# Substitutions in a minibinder against an iron-only hydrogenase system regulator

The target is a bacterial iron-only hydrogenase system regulator, or possibly one domain of it.

Target sequence: METRVALIGILIDDPDAVEKVNQILHQSSRWIVGRMGIPYHARNINIISVVVDAPQDEISRMSGLIGKLSGVTAKIAYAKLPNHEA

Starting binder sequence: SLEEEAERRAEEIIREHLEGIVEKYARGVEGQPGAEEKRKRRKYTLELQLKGVALVLLPLVKEPEDIDAYAETLREIARKAKEGKIPVELAPPQ

Folding the sequences together gives this model.
Amino acid sequence: METRVALIGILIDDPDAVEKVNQILHQSSRWIVGRMGIPYHARNINIISVVVDAPQDEISRMSGLIGKLSGVTAKIAYAKLPNHEA
Amino acid sequence: SLEEEAERRAEEIIREHLEGIVEKYARGVEGQPGAEEKRKRRKYTLELQLKGVALVLLPLVKEPEDIDAYAETLREIARKAKEGKIPVELAPPQ
């Protein structure tokens, strides 16, 4: 099965959404290769940066679930990694 | 453009801080088979995590005056990651 590496930046400006985002990330934890969580109190936001290595369908599903949440912005960029060839 | 300038600043900041963050979070592979390649993969993952932060903050740059604030925010985040003051997680090497 072919996978892709993506970075997903998540900006949360509704504190009620933080727990919901974390639940989605927990449900997708098998695909996550790294994450950072940053509270940015000066602007009343929380930032989560996630790197996934997953099939395109899973990246789309995960980002769609996160992006649908009120008070949440998700941005996705894809990266190249040698994941099966030299 | 404002976006291109902010992106250049973000790249500089990430480059400046990345090795210190790698030393903090990637040392757990030392002595394992394939340690150099595992460290390289962890470094790349950490770099992408920082780029994700820069990406999601970029829309906050609306005027030229915002670029310095954007850069300072990113620098503070990178410093906190290096100092272990924010949660950073990496999956085990595969």

All structures and binding effects described here came from computation, with none measured experimentally.

## 1. V56L

With V56L in the binder's second helix, computed binding went down sharply from the starting design. Leucine kept valine's contacts with target G9, I10 and L11 and added I47, but binder V53 lost target I47 and binder L55 lost target I76. The longer side chain may have unsettled its neighbours.

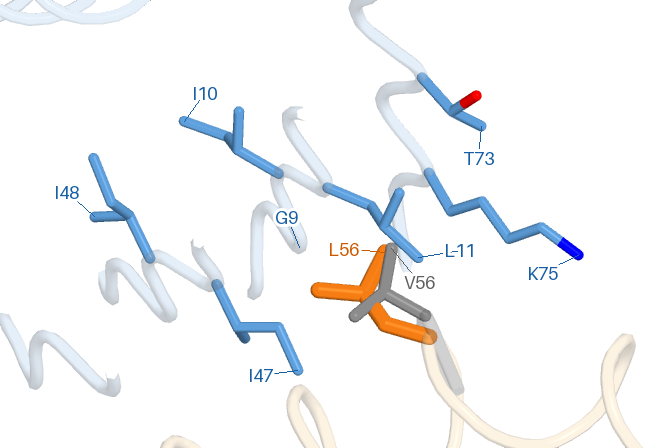
V56L beside target G9, I10, L11 and I47, with the old side chain gray, the new one orange and target residues blue. These views use one predicted model apiece and draw its polar contacts as dashes; the discussion ignores those that don't recur across predictions.

## 2. L48K

L48K, also in the second helix, gave a poorer predicted binder than the current lead, still the starting design. Leucine had rested against target L7, V51 and A79, whereas lysine touched only L7. This nonpolar patch probably offered little compensation for burying a charge.

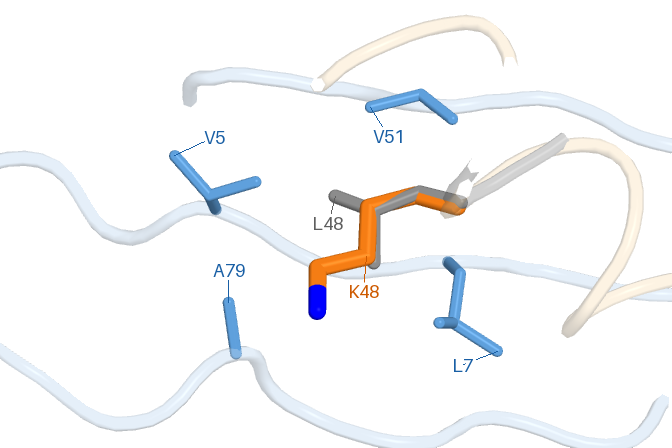
L48K with target V5, L7, V51 and A79.

## 3. T45S and E89P

The design carrying T45S and E89P was expected to be a much weaker binder. In the second helix, serine lost threonine's contacts with target V33 and V51. In the binder's strand, proline, which has no backbone NH, lost the backbone hydrogen bond to target R35. The binder shifted, and its Q49 lost target G34, R35 and M36. Either substitution could have contributed.

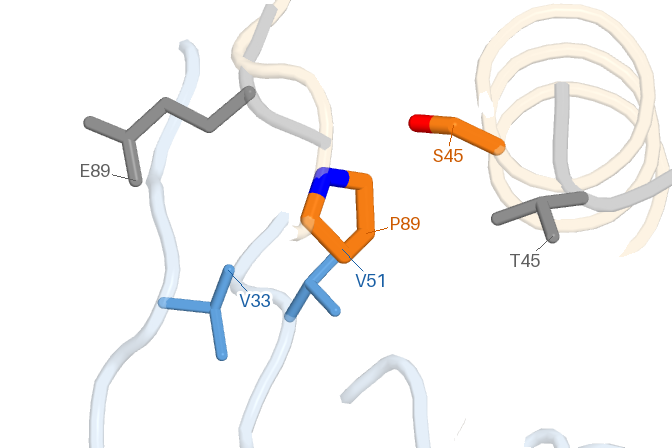
T45S and E89P near target V33 and V51, with the old binder laid onto the new pose.

## 4. L50Y and A91Y

When L50Y and A91Y were combined, the modelled interaction got weaker. Binder Y50, in the second helix, still touched target M36. Binder Y91, in the loop after the strand, kept its backbone hydrogen bond to target V33 and added contact with G34. With no contact lost, the decline had no evident explanation.

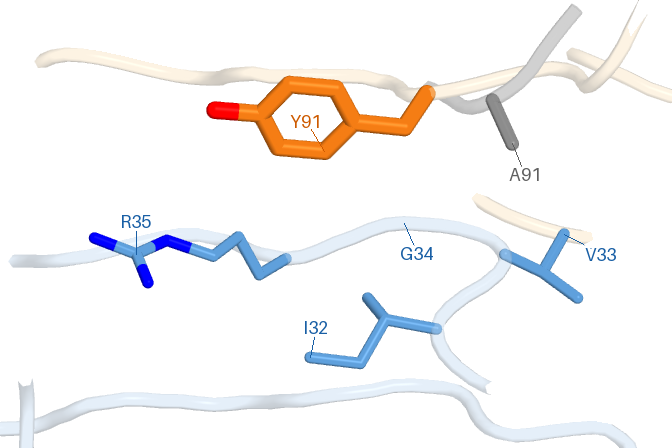
A91Y alongside target I32, V33, G34 and R35.

## 5. Q49W and L55D

Q49W with L55D made a far poorer predicted binder. The complex could not be modelled reliably, so the new contacts were unknown. Both positions lay in the second helix, Q49 against target G34, R35, M36 and V51, and L55 against target L7, K75 and I76. Tryptophan's bulk, aspartate's charge or both could have disrupted the fit.

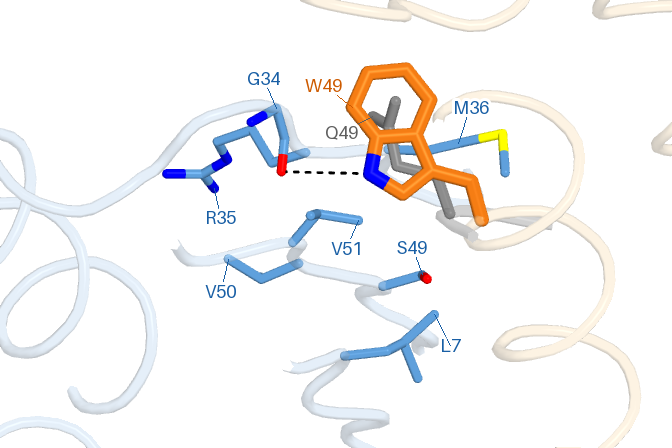
Q49W among target G34, R35, M36, S49 and V51.

## 6. L55W and E89Y

After L55W and E89Y, computed binding was about the same, and neither was kept. Tryptophan traded target L7 for A77 and gained a hydrogen bond through its backbone to target K75. Tyrosine preserved the backbone pairing with target R35 and added I32 and G34. Meanwhile, binder L48 lost target L7, so gains and losses may have cancelled.

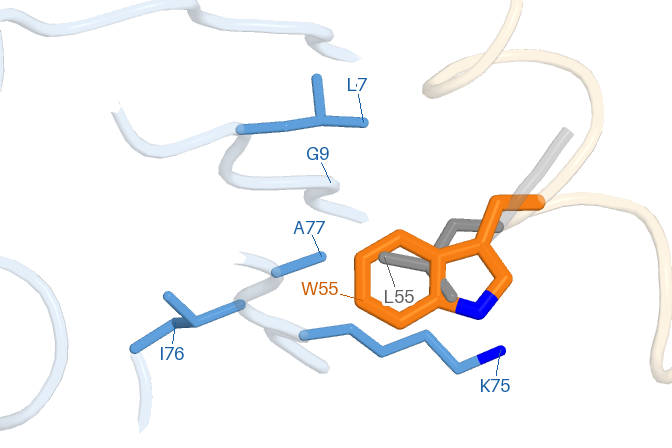
L55W with target L7, K75, I76 and A77.

## 7. K51R and V56L

Pairing K51R with V56L weakened the modelled interaction greatly. Binder R51, in the second helix, only grazed target L7, as lysine had. Binder L56 lost target L11, and binder V53 and L55 again lost target I47 and I76, respectively. The resemblance to design 1 suggested that V56L was the main liability.

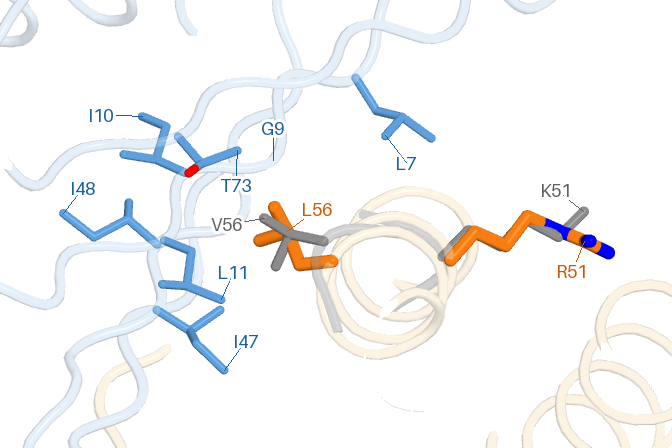
K51R and V56L near target L7, G9, I10 and L11.

## 8. L55A

The L55A design was expected to be a much weaker binder. Leucine had spanned target L7, K75 and I76, but alanine merely brushed K75, and binder L48 also lost target L7. A methyl group was probably too small to cover this surface, where the much larger tryptophan had appeared tolerable.

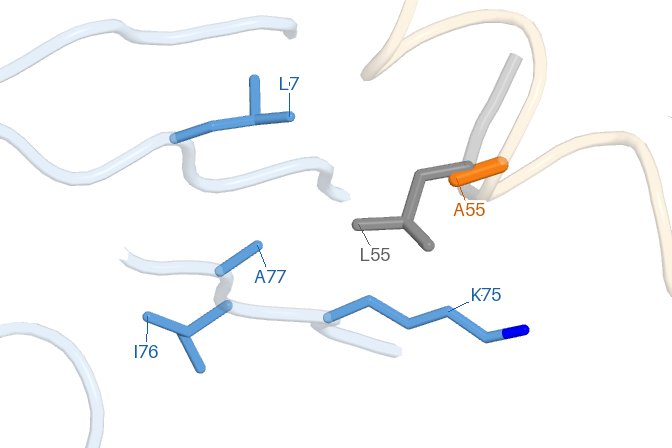
L55A facing target L7, K75, I76 and A77.

## 9. Q49W

With Q49W alone, computed binding went down steeply. Glutamine had fitted against target G34, R35, M36 and V51, hydrogen bonding to the R35 backbone, whereas tryptophan again left no reliable model of the complex. Q49W was therefore enough to account for design 5, probably because its rigid rings did not fit.

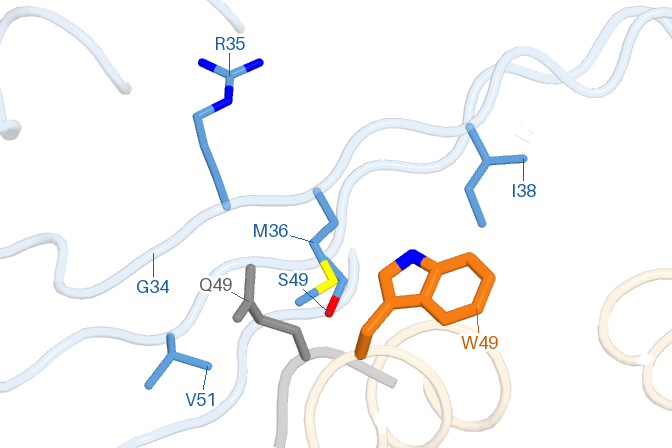
Q49W with target G34, R35, M36, I38, S49 and V51.

## 10. V56I and P87S

V56I with P87S gave a better predicted binder, which became the current lead. Isoleucine retained target G9, I10 and L11 and extended to T73, A74 and K75 on another strand, while binder P59 also gained target K75. Serine, in the binder's strand, kept the backbone hydrogen bond to target G37.

Unlike leucine, isoleucine shares valine's branching at the beta carbon, which may have let it add surface while preserving the fit. Neither substitution was tested alone, however, so the credit could not be divided.

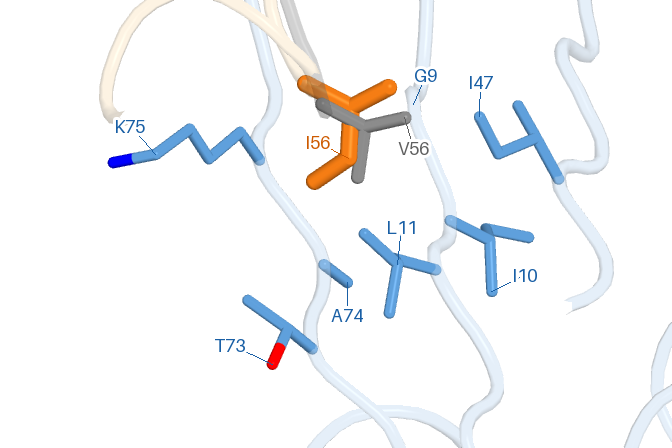
V56I against target G9, I10, L11, T73, A74 and K75.

## 11. L90H and A91P

With L90H and A91P added to the current lead, the modelled interaction got much weaker. Binder position 90, in the strand, had only marginal contact before and after. Binder P91 lost alanine's backbone hydrogen bond and close contact with target V33. Proline's inability to donate such a bond was a plausible cause, although histidine could have contributed.

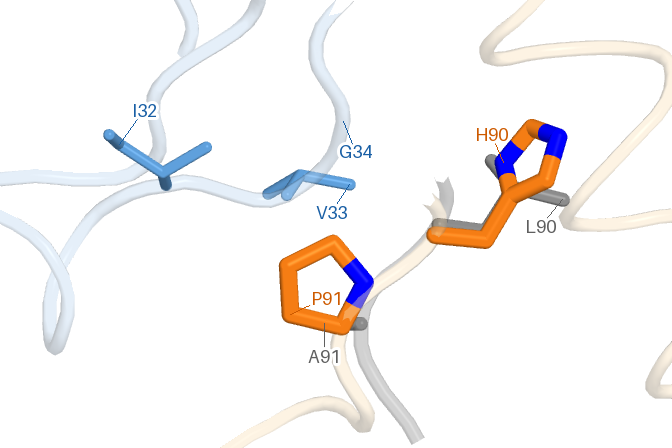
L90H and A91P beside target I32, V33 and G34.

## 12. K24R

K24R left computed binding essentially unchanged, and the current lead stood. This position, in the binder's first helix, made no lasting contact with the target as either lysine or arginine. Little effect was unsurprising for an exchange that preserved positive charge away from the interface.

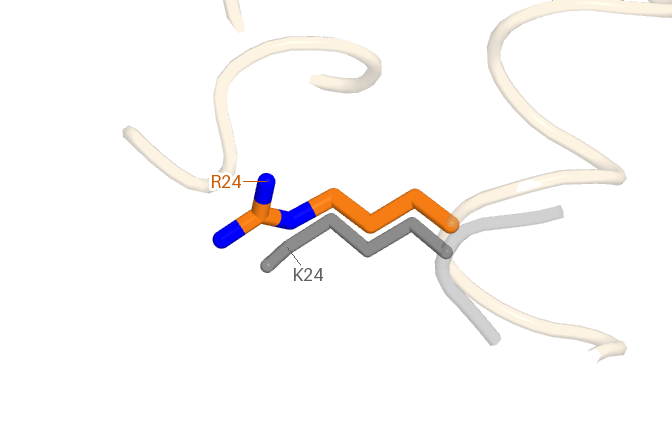
K24R, with no target residue near enough to be drawn.

## 13. L55V and S87E

The combination of L55V and S87E was a far poorer predicted binder. Valine kept target K75 but lost L7 and I76, while glutamate maintained the backbone hydrogen bond to target G37. As with L55A, a shorter side chain seemed to leave nonpolar surface uncovered, though an effect of the new charge could not be excluded.

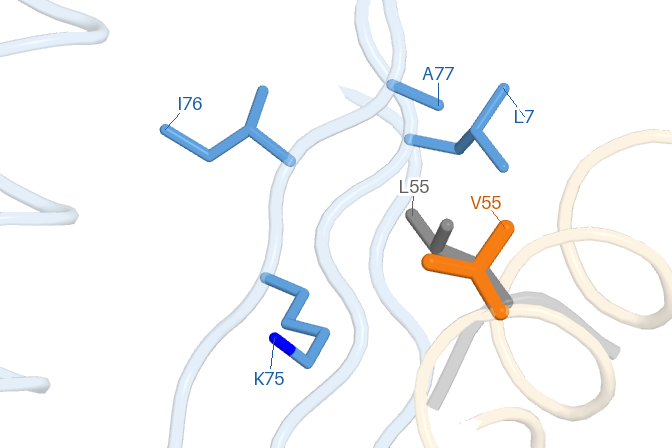
L55V with target L7, K75, I76 and A77.

## 14. Q49L

Q49L made computed binding go up, and this design became the current lead. Leucine gave up glutamine's hydrogen bond to the target R35 backbone but kept its own backbone bond to target S49. It still lay against target G34, R35, M36 and V51, and now also against S49 and V50. Binder I86 gained target M36. In this largely nonpolar site, a snug aliphatic side chain was apparently worth more than the lost hydrogen bond.

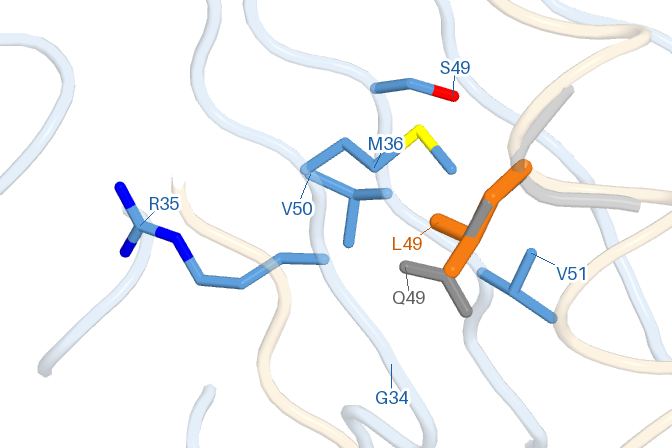
Q49L among target G34, R35, M36, S49, V50 and V51.

## 15. K51E and S87F

K51E together with S87F was expected to bind about as well as the current lead, and neither was carried forward. Binder position 51 remained at the fringe of target L7 despite the charge reversal. Phenylalanine kept the backbone hydrogen bond to target G37 and added contact with R35. The side chains at both positions seemed to matter little, unless their effects offset each other.

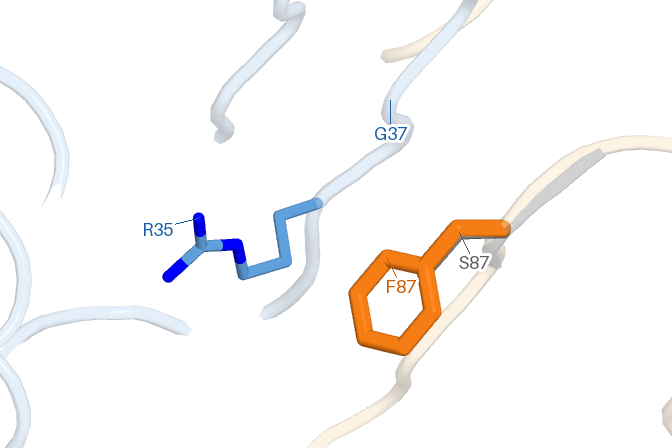
S87F next to target R35 and G37.

## 16. L49W and A91Y

Under L49W and A91Y, the modelled interaction got far weaker. No dependable complex emerged to show what replaced leucine's fit around target M36 and V51, or alanine's contact with target V33. Tryptophan at binder position 49 had done the same alone in design 9, making it the likelier cause.

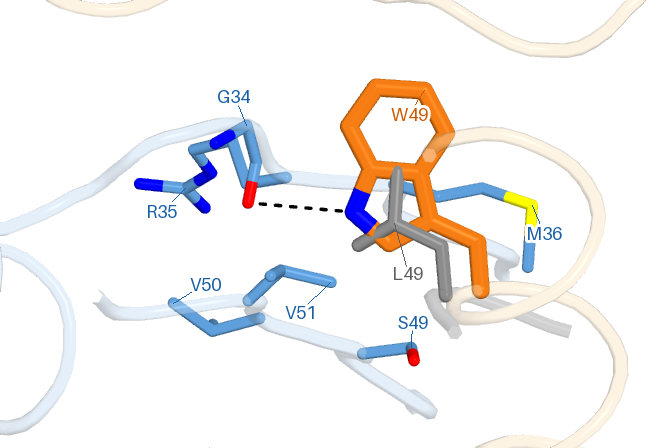
L49W with target G34, R35, M36, S49, V50 and V51.

## 17. G52Q and A91I

The design with G52Q and A91I was expected to be a weaker binder. Glycine, in the second helix, had lain lightly against target L7, G9 and S49. Glutamine contacted target L7, I8 and G9 and hydrogen bonded to the backbones of L7 and K75. However, binder L55 lost target K75 and I76, and binder I56 lost target I10, suggesting that the new side chain crowded them out. Binder I91 kept its backbone bond to target V33 and added I32, and its share in the outcome was unresolved.

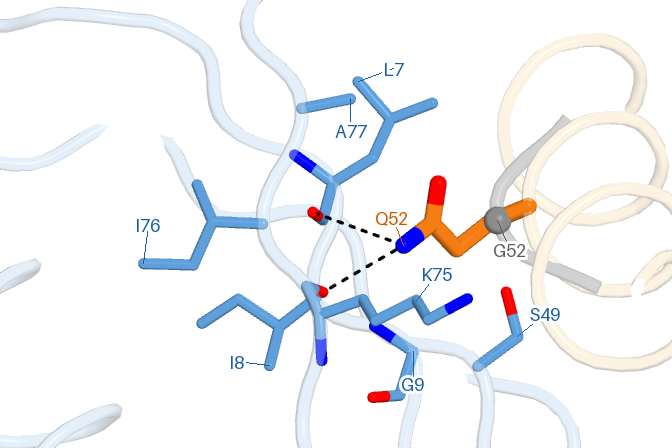
G52Q near target L7, I8, G9, S49 and K75.

## 18. K24R and R42I

Combining K24R and R42I produced a better predicted binder, which became the current lead. Neither binder position held a persistent contact with the target before or after, so contacts did not explain the gain. K24R had been neutral on an earlier lead, which pointed tentatively to R42I in the second helix, perhaps acting through the binder's own fold or charge.

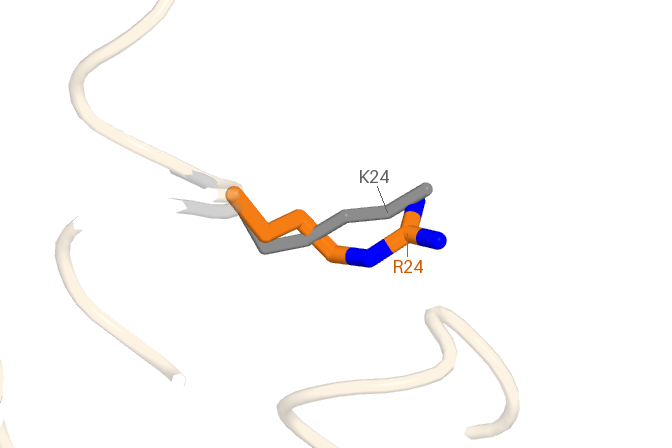
K24R, shown without target residues because none lies close enough.

## 19. L49H

After L49H, computed binding went down markedly. Histidine touched the same target residues as leucine and hydrogen bonded to both the backbone and side chain of target S49. Elsewhere, binder T45 lost target V33, binder L50 lost target M36, and binder L55 lost target L7. A rigid polar ring apparently disturbed the surrounding fit more than its hydrogen bonds repaid.

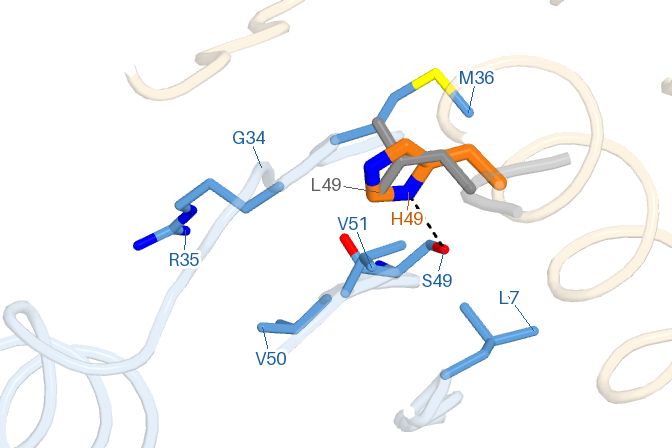
L49H with target L7, G34, R35, M36, S49, V50 and V51.

## The final design

Design 18 was the best overall and a far better predicted binder than the start. It carried K24R, R42I, Q49L, V56I and P87S.

Final binder sequence: SLEEEAERRAEEIIREHLEGIVERYARGVEGQPGAEEKRKRIKYTLELLLKGVALILLPLVKEPEDIDAYAETLREIARKAKEGKISVELAPPQ

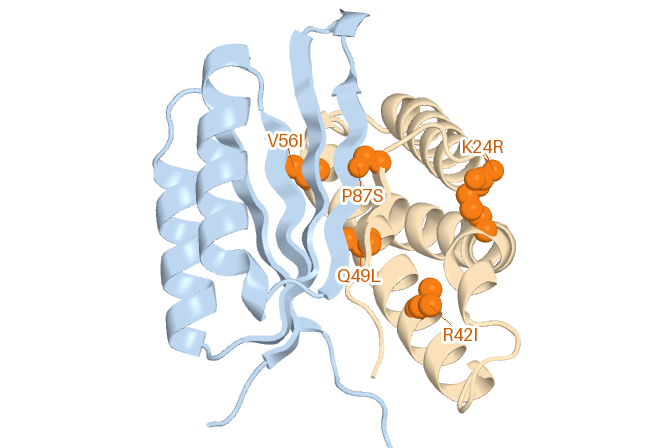
The final complex, with the target pale blue, the binder pale orange and side chains that differ from the start as orange spheres.

## What this target wants from a binder

The predictions favored a helix laying closely fitted nonpolar side chains across the target's strands. At binder position 49, leucine suited the site around target M36, S49 and V51 better than glutamine, while histidine and tryptophan fared badly. Binder position 48 favored leucine over lysine against target L7, V51 and A79. Binder position 55 appeared to need at least leucine's size near target K75 and I76. At binder position 56, against target G9, I10 and L11, the best designs carried isoleucine, and leucine was strongly disfavored. Glycine looked the safer choice at binder position 52.

The favored designs also kept backbone hydrogen bonds from binder positions 87, 89 and 91 to target G37, R35 and V33, respectively. Position 87 accepted varied side chains, but both designs with proline at 89 or 91 were much poorer predicted binders, although each carried another substitution. Overall, the predictions argued against breaking this backbone pairing, burying charge on the nonpolar patch, or gaining contacts at the expense of well-seated neighbours.